The starting design was a nanobody modelled against a DUF4342 domain-containing protein from Bacillota. It lay sideways on the target, using its framework as much as its loops. However plausible they look, the structures and binding effects described here were computed, and none was measured.

Target sequence: MDSHIKNLNLNLEMIKWVQQEKNSATDQWLQEGDFTRKKEQELAQFHSLKLKSTQLKGRIKWIVPLTIGGTIALTFVSPYLTPIGLAFGLGVTSYHLIKSKEYQKKYNATDFTRIHLEREVLDDKEKLKQMEQYRNQLDEERKRLNREQLEQLQKTEEEKTGIRHRLDSYVLIKPKDDVQYPLTVEEQKELDNYKAKVLQLKQQ

Starting nanobody: QVQLVETGGGLVQPGGSLRLSCTASGFKKGPILLTWYRQAPGKQRELVAVIIASSFIINYTDSVRGRFTISRDNTKNMVYLQMNSLKPEDTAVYYCNVNFSTSWGQGTQVTVSS

Predicted complex (target, then binder):
């Protein structure tokens, strides 16, 4: 009994092409994601300079009790050591203030680059969302083409035997990447139109 | 790993007949789709015929419809391609494959020549 599956070669070429386009879109999505992540890492490095400045300033409030405790200890050894303890506390405070200002100065020097990078990251994230949506649309289209094939298998068997089985009892004929599925001139035109239609989804 | 062995090729005159055989081992459980392909010199492999083992569905590419017949012997795990009314354009290496395989057998050469 010969069964004719209508437009099987066209369906297989469409599935093959959609899978290839999805793979390409996935690779581009991963590449853009890596690029965005690198920008976020650079931006985090710039913000770490501000954090270091703030932390150094915040540590100054603990220097006072450490200076008092250390100076008391030195004074028990000799009262002439009291000025040495106080001078040490001033030196540590001055070091923390100077270093805090050095980090703030480095952070301020990144203002132009940081502002542009923040905008680029926001734009990149919107682009990534659009790329993910396109990839998901391609996956839904692949599922639709698979379902269309299974429906044709079901219809073909029903026409030949009079029996309609459940759709999940049929085996999907998956295209192989290294196989050509010959098309008529009309089918080739339909495939080309289909590709153009699907690629328009990328512009949304 | 699935192993695929194609036999039965040879040289025939136009209008002649050949019967190709395929042995597949390393089966998985579940429905099996069995497919014949061919690759002519300088061309990519192309689909020739399909049989779905669990149903009455058999399909052929248009260029061989009515001339080729695919069948299966489930007791011997053999798939056959009966090729009748052979034409010079049928000259190719013929391969069989199953739905879960990513590899190809050696194929069997079919040459249709005066």
């Amino acid at each position: 009994m010969d069964s004719h599956i209508k437009n099987l070669n066209l369906n297989l070429e469409m599935i093959k092409w959609v899978q290839q386009e999805k793979n390409s879109a996935t690779d581009q999505w991963l590449q853009e994601g890596d690029f965005t992540r690198k920008k976020e890492q650079e931006l985090a490095q710039f913000h770490s300079l501000k954090l270091k400045s703030t932390q150094l300033k915040g540590r100054i409030k603990w220097i006072v009790p450490l200076t008092i405790g250390g100076t008391i200890a030195l004074t028990f050894v000799s009262p002439y050591l009291t000025p040495i303890g106080l001078a040490f506390g001033l030196g540590v405070t001055s070091y923390h203030l100077i270093k805090s200002k050095e980090y703030q100065k480095k952070y301020n020097a990144t203002d132009f680059t940081r502002i542009h990078l923040e905008r680029e990251v926001l734009d990149d994230k919107e682009k990534l969302k659009q790329m993910e949506q396109y990839r998901n649309q391609l996956d839904e289209e692949r599922k639709r083409l698979n379902r269309e094939q299974l429906e044709q298998l079901q219809k073909t068997e029903e026409e030949k035997t009079g029996i309609r089985h459940r759709l999940d009892s049929y085996v999907l004929i998956k295209p192989k990447d290294d196989v050509q599925y010959p098309l008529t001139v009309e089918e080739q035109k339909e495939l080309d139109n289909y590709k153009a239609k699907v690629l328009q989804l990328k512009q949304q | 790993q699935v192993q695929l062995v194609e036999t039965g090729g040879g040289l025939v005159q136009p209008g002649g007949s050949l019967r190709l055989s395929c042995t597949a081992s390393g089966f998985k459980k579940g429905p099996i789709l069995l497919t014949w392909y061919r690759q002519a010199p300088g061309k990519q492999r192309e689909l020739v015929a399909v049989i779905i083992a669990s149903s009455f569905i058999i399909n052929y590419t248009d260029s061989v419809r009515g001339r080729f017949t695919i069948s299966r012997d489930n007791t011997k795990n053999m798939v056959y391609l009966q090729m009748n009314s052979l034409k010079p354009e049928d000259t190719a290496v013929y391969y069989c494959n199953v739905n879960f395989s990513t590899s190809w057998g050696q194929g069997t050469q079919v040459t249709v020549s005066s």

Residues are numbered sequentially along each chain, without an antibody scheme. In CDR2, the binder's Ile57 lay against target Ile5, Leu153, Glu157 and Tyr170, with Phe56 and Asn59 reaching the target's N-terminal segment. In CDR1, Pro31 and Leu33 met target Val171 and Ile173. Framework residues 37, 44 to 47 and 104 lined the target loop from Lys176 to Pro182, with help from CDR3.

## Mutant 1: positions 56 and 57

With p.Phe56Tyr and p.Ile57Lys, the design came out far behind the start in the prediction. Binder Phe56 had rested on target Thr161 and hydrogen-bonded through its backbone to Ser3. The mutant could not be placed reliably, but burying a charge in the largely nonpolar site of Ile57 was plausibly costly, even with target Glu157 nearby.

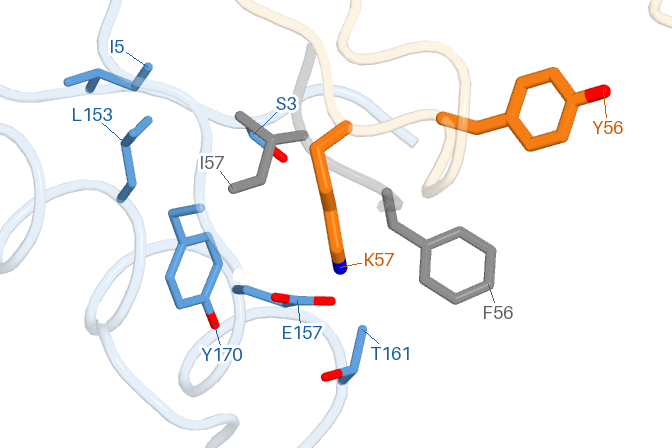
p.Ile57Lys and p.Phe56Tyr overlaid on the earlier pose near target Ile5, Leu153 and Glu157, with old side chains gray, new ones orange and target residues blue. Throughout, dashed lines are the polar contacts of just the one model drawn; the text follows the consensus of the predictions, so the two can differ.

## Mutant 2: positions 57, 58 and 59

The predicted effect of p.Ile57Lys, p.Ile58Gly and p.Asn59Arg was strongly negative. Binder Ile58 had only grazed the target's N-terminus, whereas Asn59 had bonded to the backbone of target Ile5 and touched Leu8. No dependable pose emerged. Two long cations flanking a flexible glycine may have suited this patch poorly.

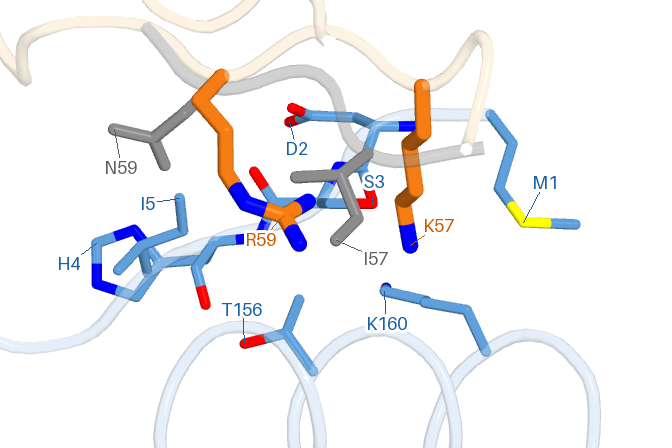
p.Asn59Arg and p.Ile57Lys superposed on the earlier pose, with target His4, Ile5 and Lys160.

## Mutant 3: positions 31, 54 and 58

A mutant carrying p.Pro31Leu, p.Ser54Tyr and p.Ile58Leu was predicted to bind more weakly. Of the replaced residues, only Pro31 had a firm contact, with target Val171. Losing proline's rigidity may have loosened CDR1, though the uncertain placement left this untested.

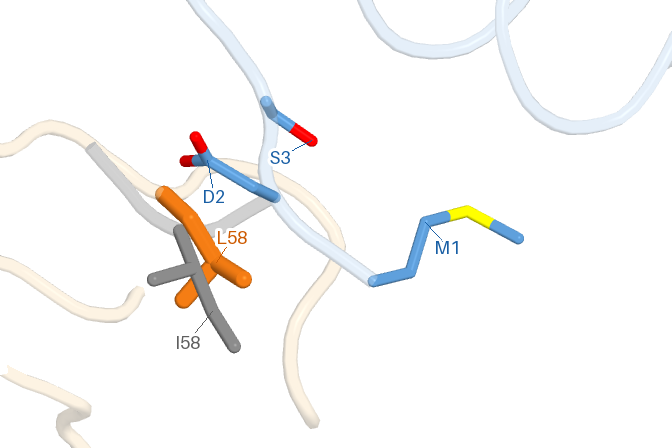
p.Ile58Leu laid over the earlier pose beside target Met1, Asp2 and Ser3.

## Mutant 4: positions 34 and 52

Combining p.Leu34Met with p.Ile52Phe put the design far behind in the prediction. Binder Leu34 had no lasting target contact, while Ile52 leaned on target Leu153. A phenyl ring may have crowded that spot, or methionine may have disturbed the nanobody's core; the model settled on no pose that could distinguish these.

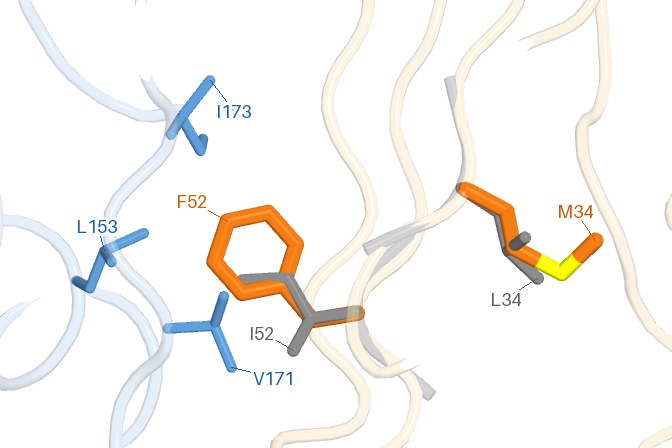
p.Ile52Phe and p.Leu34Met on the earlier pose, with target Leu153, Val171 and Ile173.

## Mutant 5: positions 56 and 57

For p.Phe56Tyr with p.Ile57Leu, the predicted effect was negative. The loss was smaller than in mutant 1, which differed only in having lysine at 57, suggesting that the site by target Ile5 and Leu153 tolerated a hydrocarbon better than a charge. The docking was still doubtful, and either substitution could have caused the deficit.

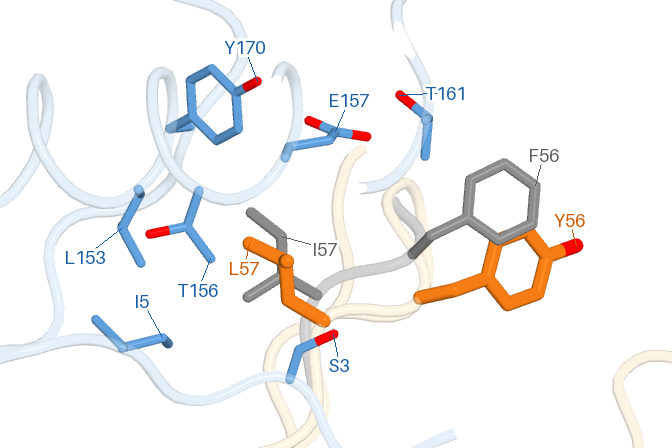
p.Ile57Leu and p.Phe56Tyr near target Ile5, Leu153, Glu157 and Thr161.

## Mutant 6: positions 33, 50 and 56

Much weaker binding was predicted for p.Leu33Phe, p.Val50Arg and p.Phe56Met. Binder Leu33 had packed against target Ile173, which Val50 also brushed. Arginine beside that nonpolar residue seems a likely liability, but there was no trustworthy pose to check it against.

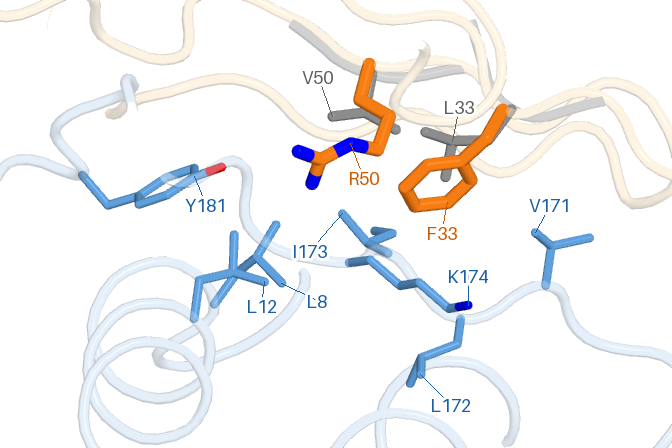
p.Leu33Phe and p.Val50Arg overlaid on the earlier pose around target Leu8, Ile173 and Tyr181.

## Mutant 7: positions 56 and 58

The pair p.Phe56Gly and p.Ile58Thr came out far behind in the prediction. Glycine removed the ring that had lain on target Thr161, and threonine put a hydroxyl near the target's N-terminus. The binding mode was unresolved; perhaps nothing in this background made up for the lost packing.

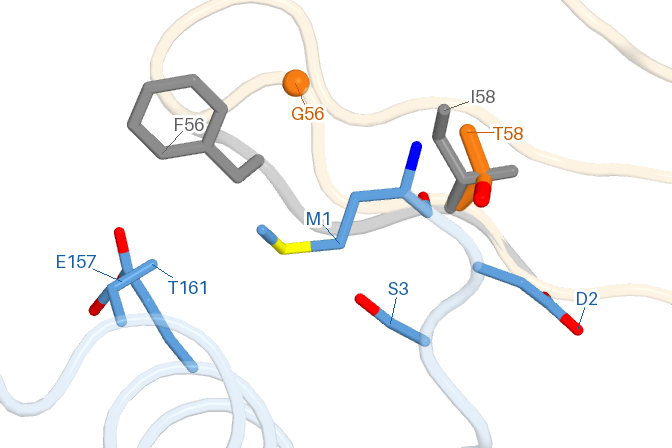
p.Phe56Gly and p.Ile58Thr superposed on the earlier pose near target Ser3 and Thr161.

## Mutant 8: positions 33, 52 and 58

Together, p.Leu33Tyr, p.Ile52Leu and p.Ile58Leu had a negative predicted effect. They reshaped the binder's surface facing target Ile173, Leu153 and the N-terminus while keeping it largely hydrophobic. The pose was unreliable, and the old contacts offered no clear explanation.

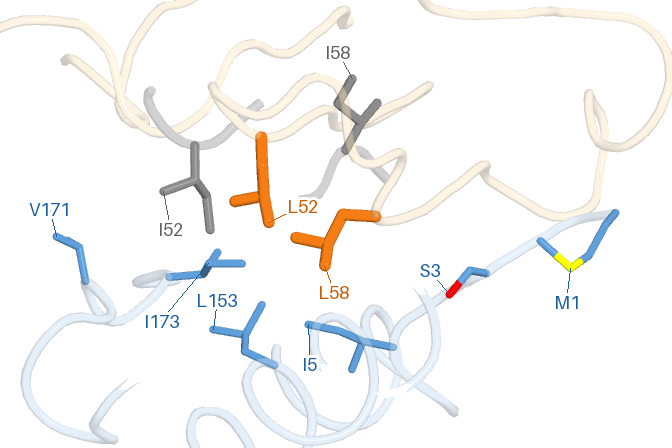
p.Ile58Leu and p.Ile52Leu with target Ser3, Ile5 and Leu153.

## Mutant 9: positions 31, 56 and 58

With p.Pro31Ile, p.Phe56Gly and p.Ile58Thr, the nanobody was predicted to bind more weakly than the start, still the best design so far. It fell less than mutant 7, so isoleucine facing target Val171 may have softened the loss. Neither mutant docked convincingly, which makes that reading tentative.

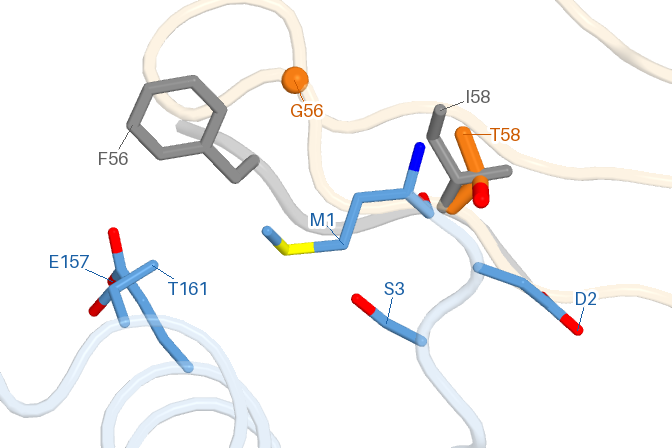
p.Phe56Gly and p.Ile58Thr laid over the earlier pose beside target Asp2, Ser3 and Thr161.

## Mutant 10: positions 55, 56 and 57

The predicted effect was strongly negative for p.Ser55Lys, p.Phe56Ser and p.Ile57Trp. Lysine might have paired with target Glu157, which binder Ser55 had skimmed, but no credible pose was found. Serine gave up the ring at 56, and tryptophan may have been too bulky between target Ile5 and Leu153.

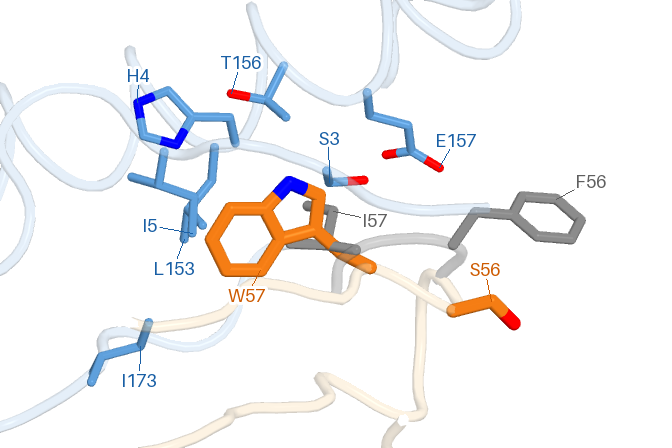
p.Ile57Trp and p.Phe56Ser on the earlier pose, with target Ile5, Leu153 and Glu157.

## Mutant 11: positions 33, 58 and 97

With p.Leu33Trp, p.Ile58Thr and p.Asn97Gln, the design came out ahead in the prediction. Binder Trp33 kept the packing on target Ile173 and added a hydrogen bond to the Leu172 backbone, something leucine's side chain cannot do. Gln97, one methylene longer than asparagine, now hydrogen-bonded to target Lys176 as well as lying against it. Thr58 touched target Ser3 and His4 only lightly.

Elsewhere, binder Ile32 replaced Pro31 on target Val171, Gln44 bonded to the Asp178 backbone, and Ser55 settled on Glu157. Binder Phe56 left target Ser3 and Thr161, its backbone now bonding to Lys160. The new bonds at 33 and 97 plausibly helped, though neither was tested alone. All three substitutions were carried forward.

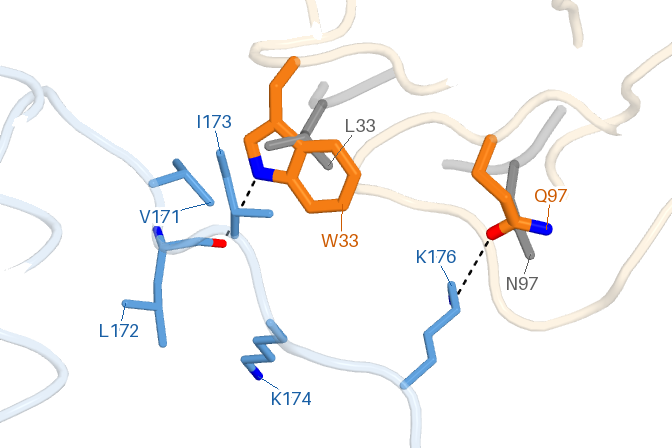
p.Leu33Trp and p.Asn97Gln beside target Leu172, Ile173 and Lys176.

## Mutant 12: positions 54, 58 and 59

Adding p.Ser54Glu, p.Thr58Arg and p.Asn59Gly left the design far behind mutant 11 in the prediction. Binder Asn59 had been bonding to target His4 and packing on Ile5, and glycine had no side chain for either job. With the placement uncertain, the new charges at 54 and 58 could also have been responsible.

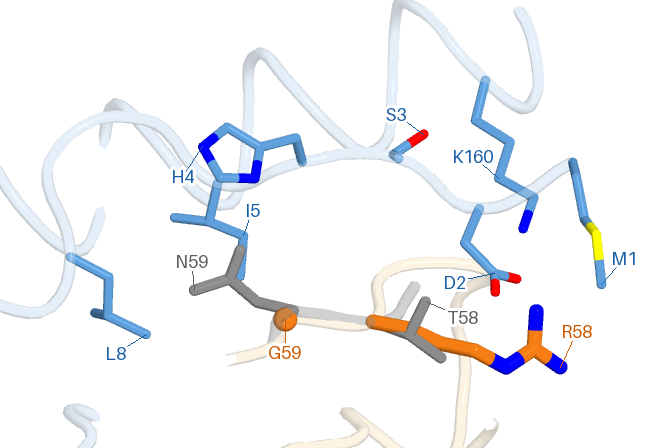
p.Asn59Gly and p.Thr58Arg overlaid on the earlier pose near target His4 and Ile5.

## Mutant 13: positions 50, 58 and 101

Relative to the best design so far, p.Val50Leu, p.Thr58Glu and p.Ser101Asp had a negative predicted effect. Binder Leu50 still brushed target Leu8 but no longer Ile173, and Glu58 remained marginal at Ser3 and His4. Asp101 formed no salt bridge with target Lys176, losing even serine's faint contact. The nanobody shifted, and its Gln44 lost the bond to target Asp178. The added carboxylates apparently found no useful partners.

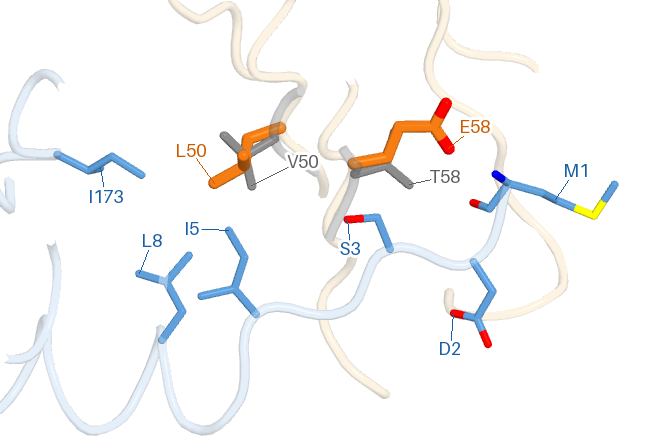
p.Thr58Glu and p.Val50Leu with target Ser3, Leu8 and Ile173.

## Mutant 14: positions 56 and 59

A mutant with p.Phe56Gly and p.Asn59Tyr was predicted to bind more tightly than mutant 11. Binder Tyr59 gave up asparagine's bond to target His4, but spread over Ile5, Leu8 and Asn9 and hydrogen-bonded to both the backbone and side chain of Asn9. A ring with a polar tip suits such a mixed surface.

Gly56 kept the backbone bond to target Lys160, and binder Ser55 gained one too. Binder Ile57 now packed on target His4, while Thr58 paired with it backbone to backbone. Unlike in mutants 7 and 9, the Phe56 ring had already left target Thr161, so removing it may have cost little. Both substitutions were kept, their separate contributions unknown.

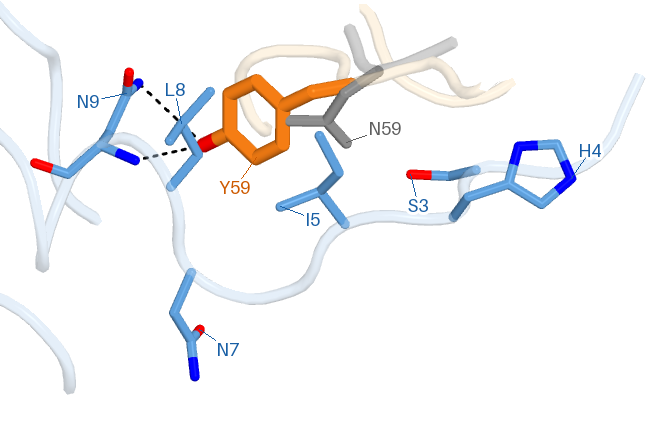
p.Asn59Tyr against target Ile5, Leu8 and Asn9.

## Mutant 15: positions 57 and 59

For p.Ile57Val with p.Tyr59Asn, much weaker binding was predicted than for mutant 14. Valine shortened the side chain lying among target His4, Ile5, Thr156 and Glu157, and asparagine removed the ring spanning Ile5 to Asn9. No reliable pose remained, consistent with weakening neighbouring anchors at once.

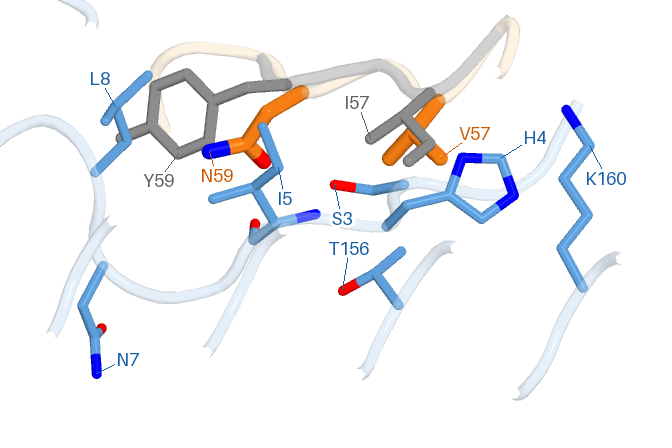
p.Ile57Val and p.Tyr59Asn superposed on the earlier pose, with target Ile5, Leu8 and Thr156.

## What the target wants

Mutant 14 was the best overall, carrying p.Leu33Trp, p.Phe56Gly, p.Ile58Thr, p.Asn59Tyr and p.Asn97Gln. It came out far ahead of the start in the prediction, with a moderately confident interface.

Final nanobody: QVQLVETGGGLVQPGGSLRLSCTASGFKKGPIWLTWYRQAPGKQRELVAVIIASSGITYYTDSVRGRFTISRDNTKNMVYLQMNSLKPEDTAVYYCQVNFSTSWGQGTQVTVSS

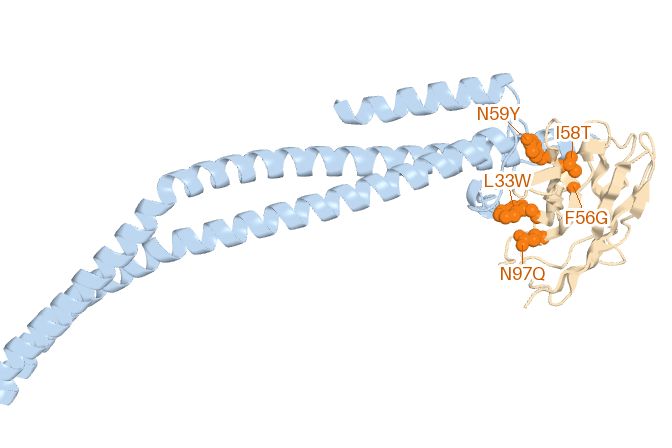
The final complex, with the target pale blue, the binder pale orange and side chains that differ from the start as orange spheres.

The predictions favored a CDR2 fitted closely to the target's N-terminal segment. That meant isoleucine at binder position 57, tyrosine at 59 reaching target Leu8 and Asn9, and a small polar threonine at 58, which finally bonded to Asp2, His4 and Ile5. Glycine at 56 served only alongside the other retained substitutions, at a position where the backbone made the contact.

They also favored tryptophan at 33 on target Ile173, although its Leu172 bond was absent from the final model, and glutamine at 97 for target Lys176. Binder Tyr37, Gln44 to Leu47 and Trp104 held the target's 176 to 182 loop through packing and hydrogen bonds, and were never varied.

The predictions argued against replacing Ile57, putting glycine at 59, or adding charges in CDR2: every mutant that did so fell behind, though always with other substitutions present.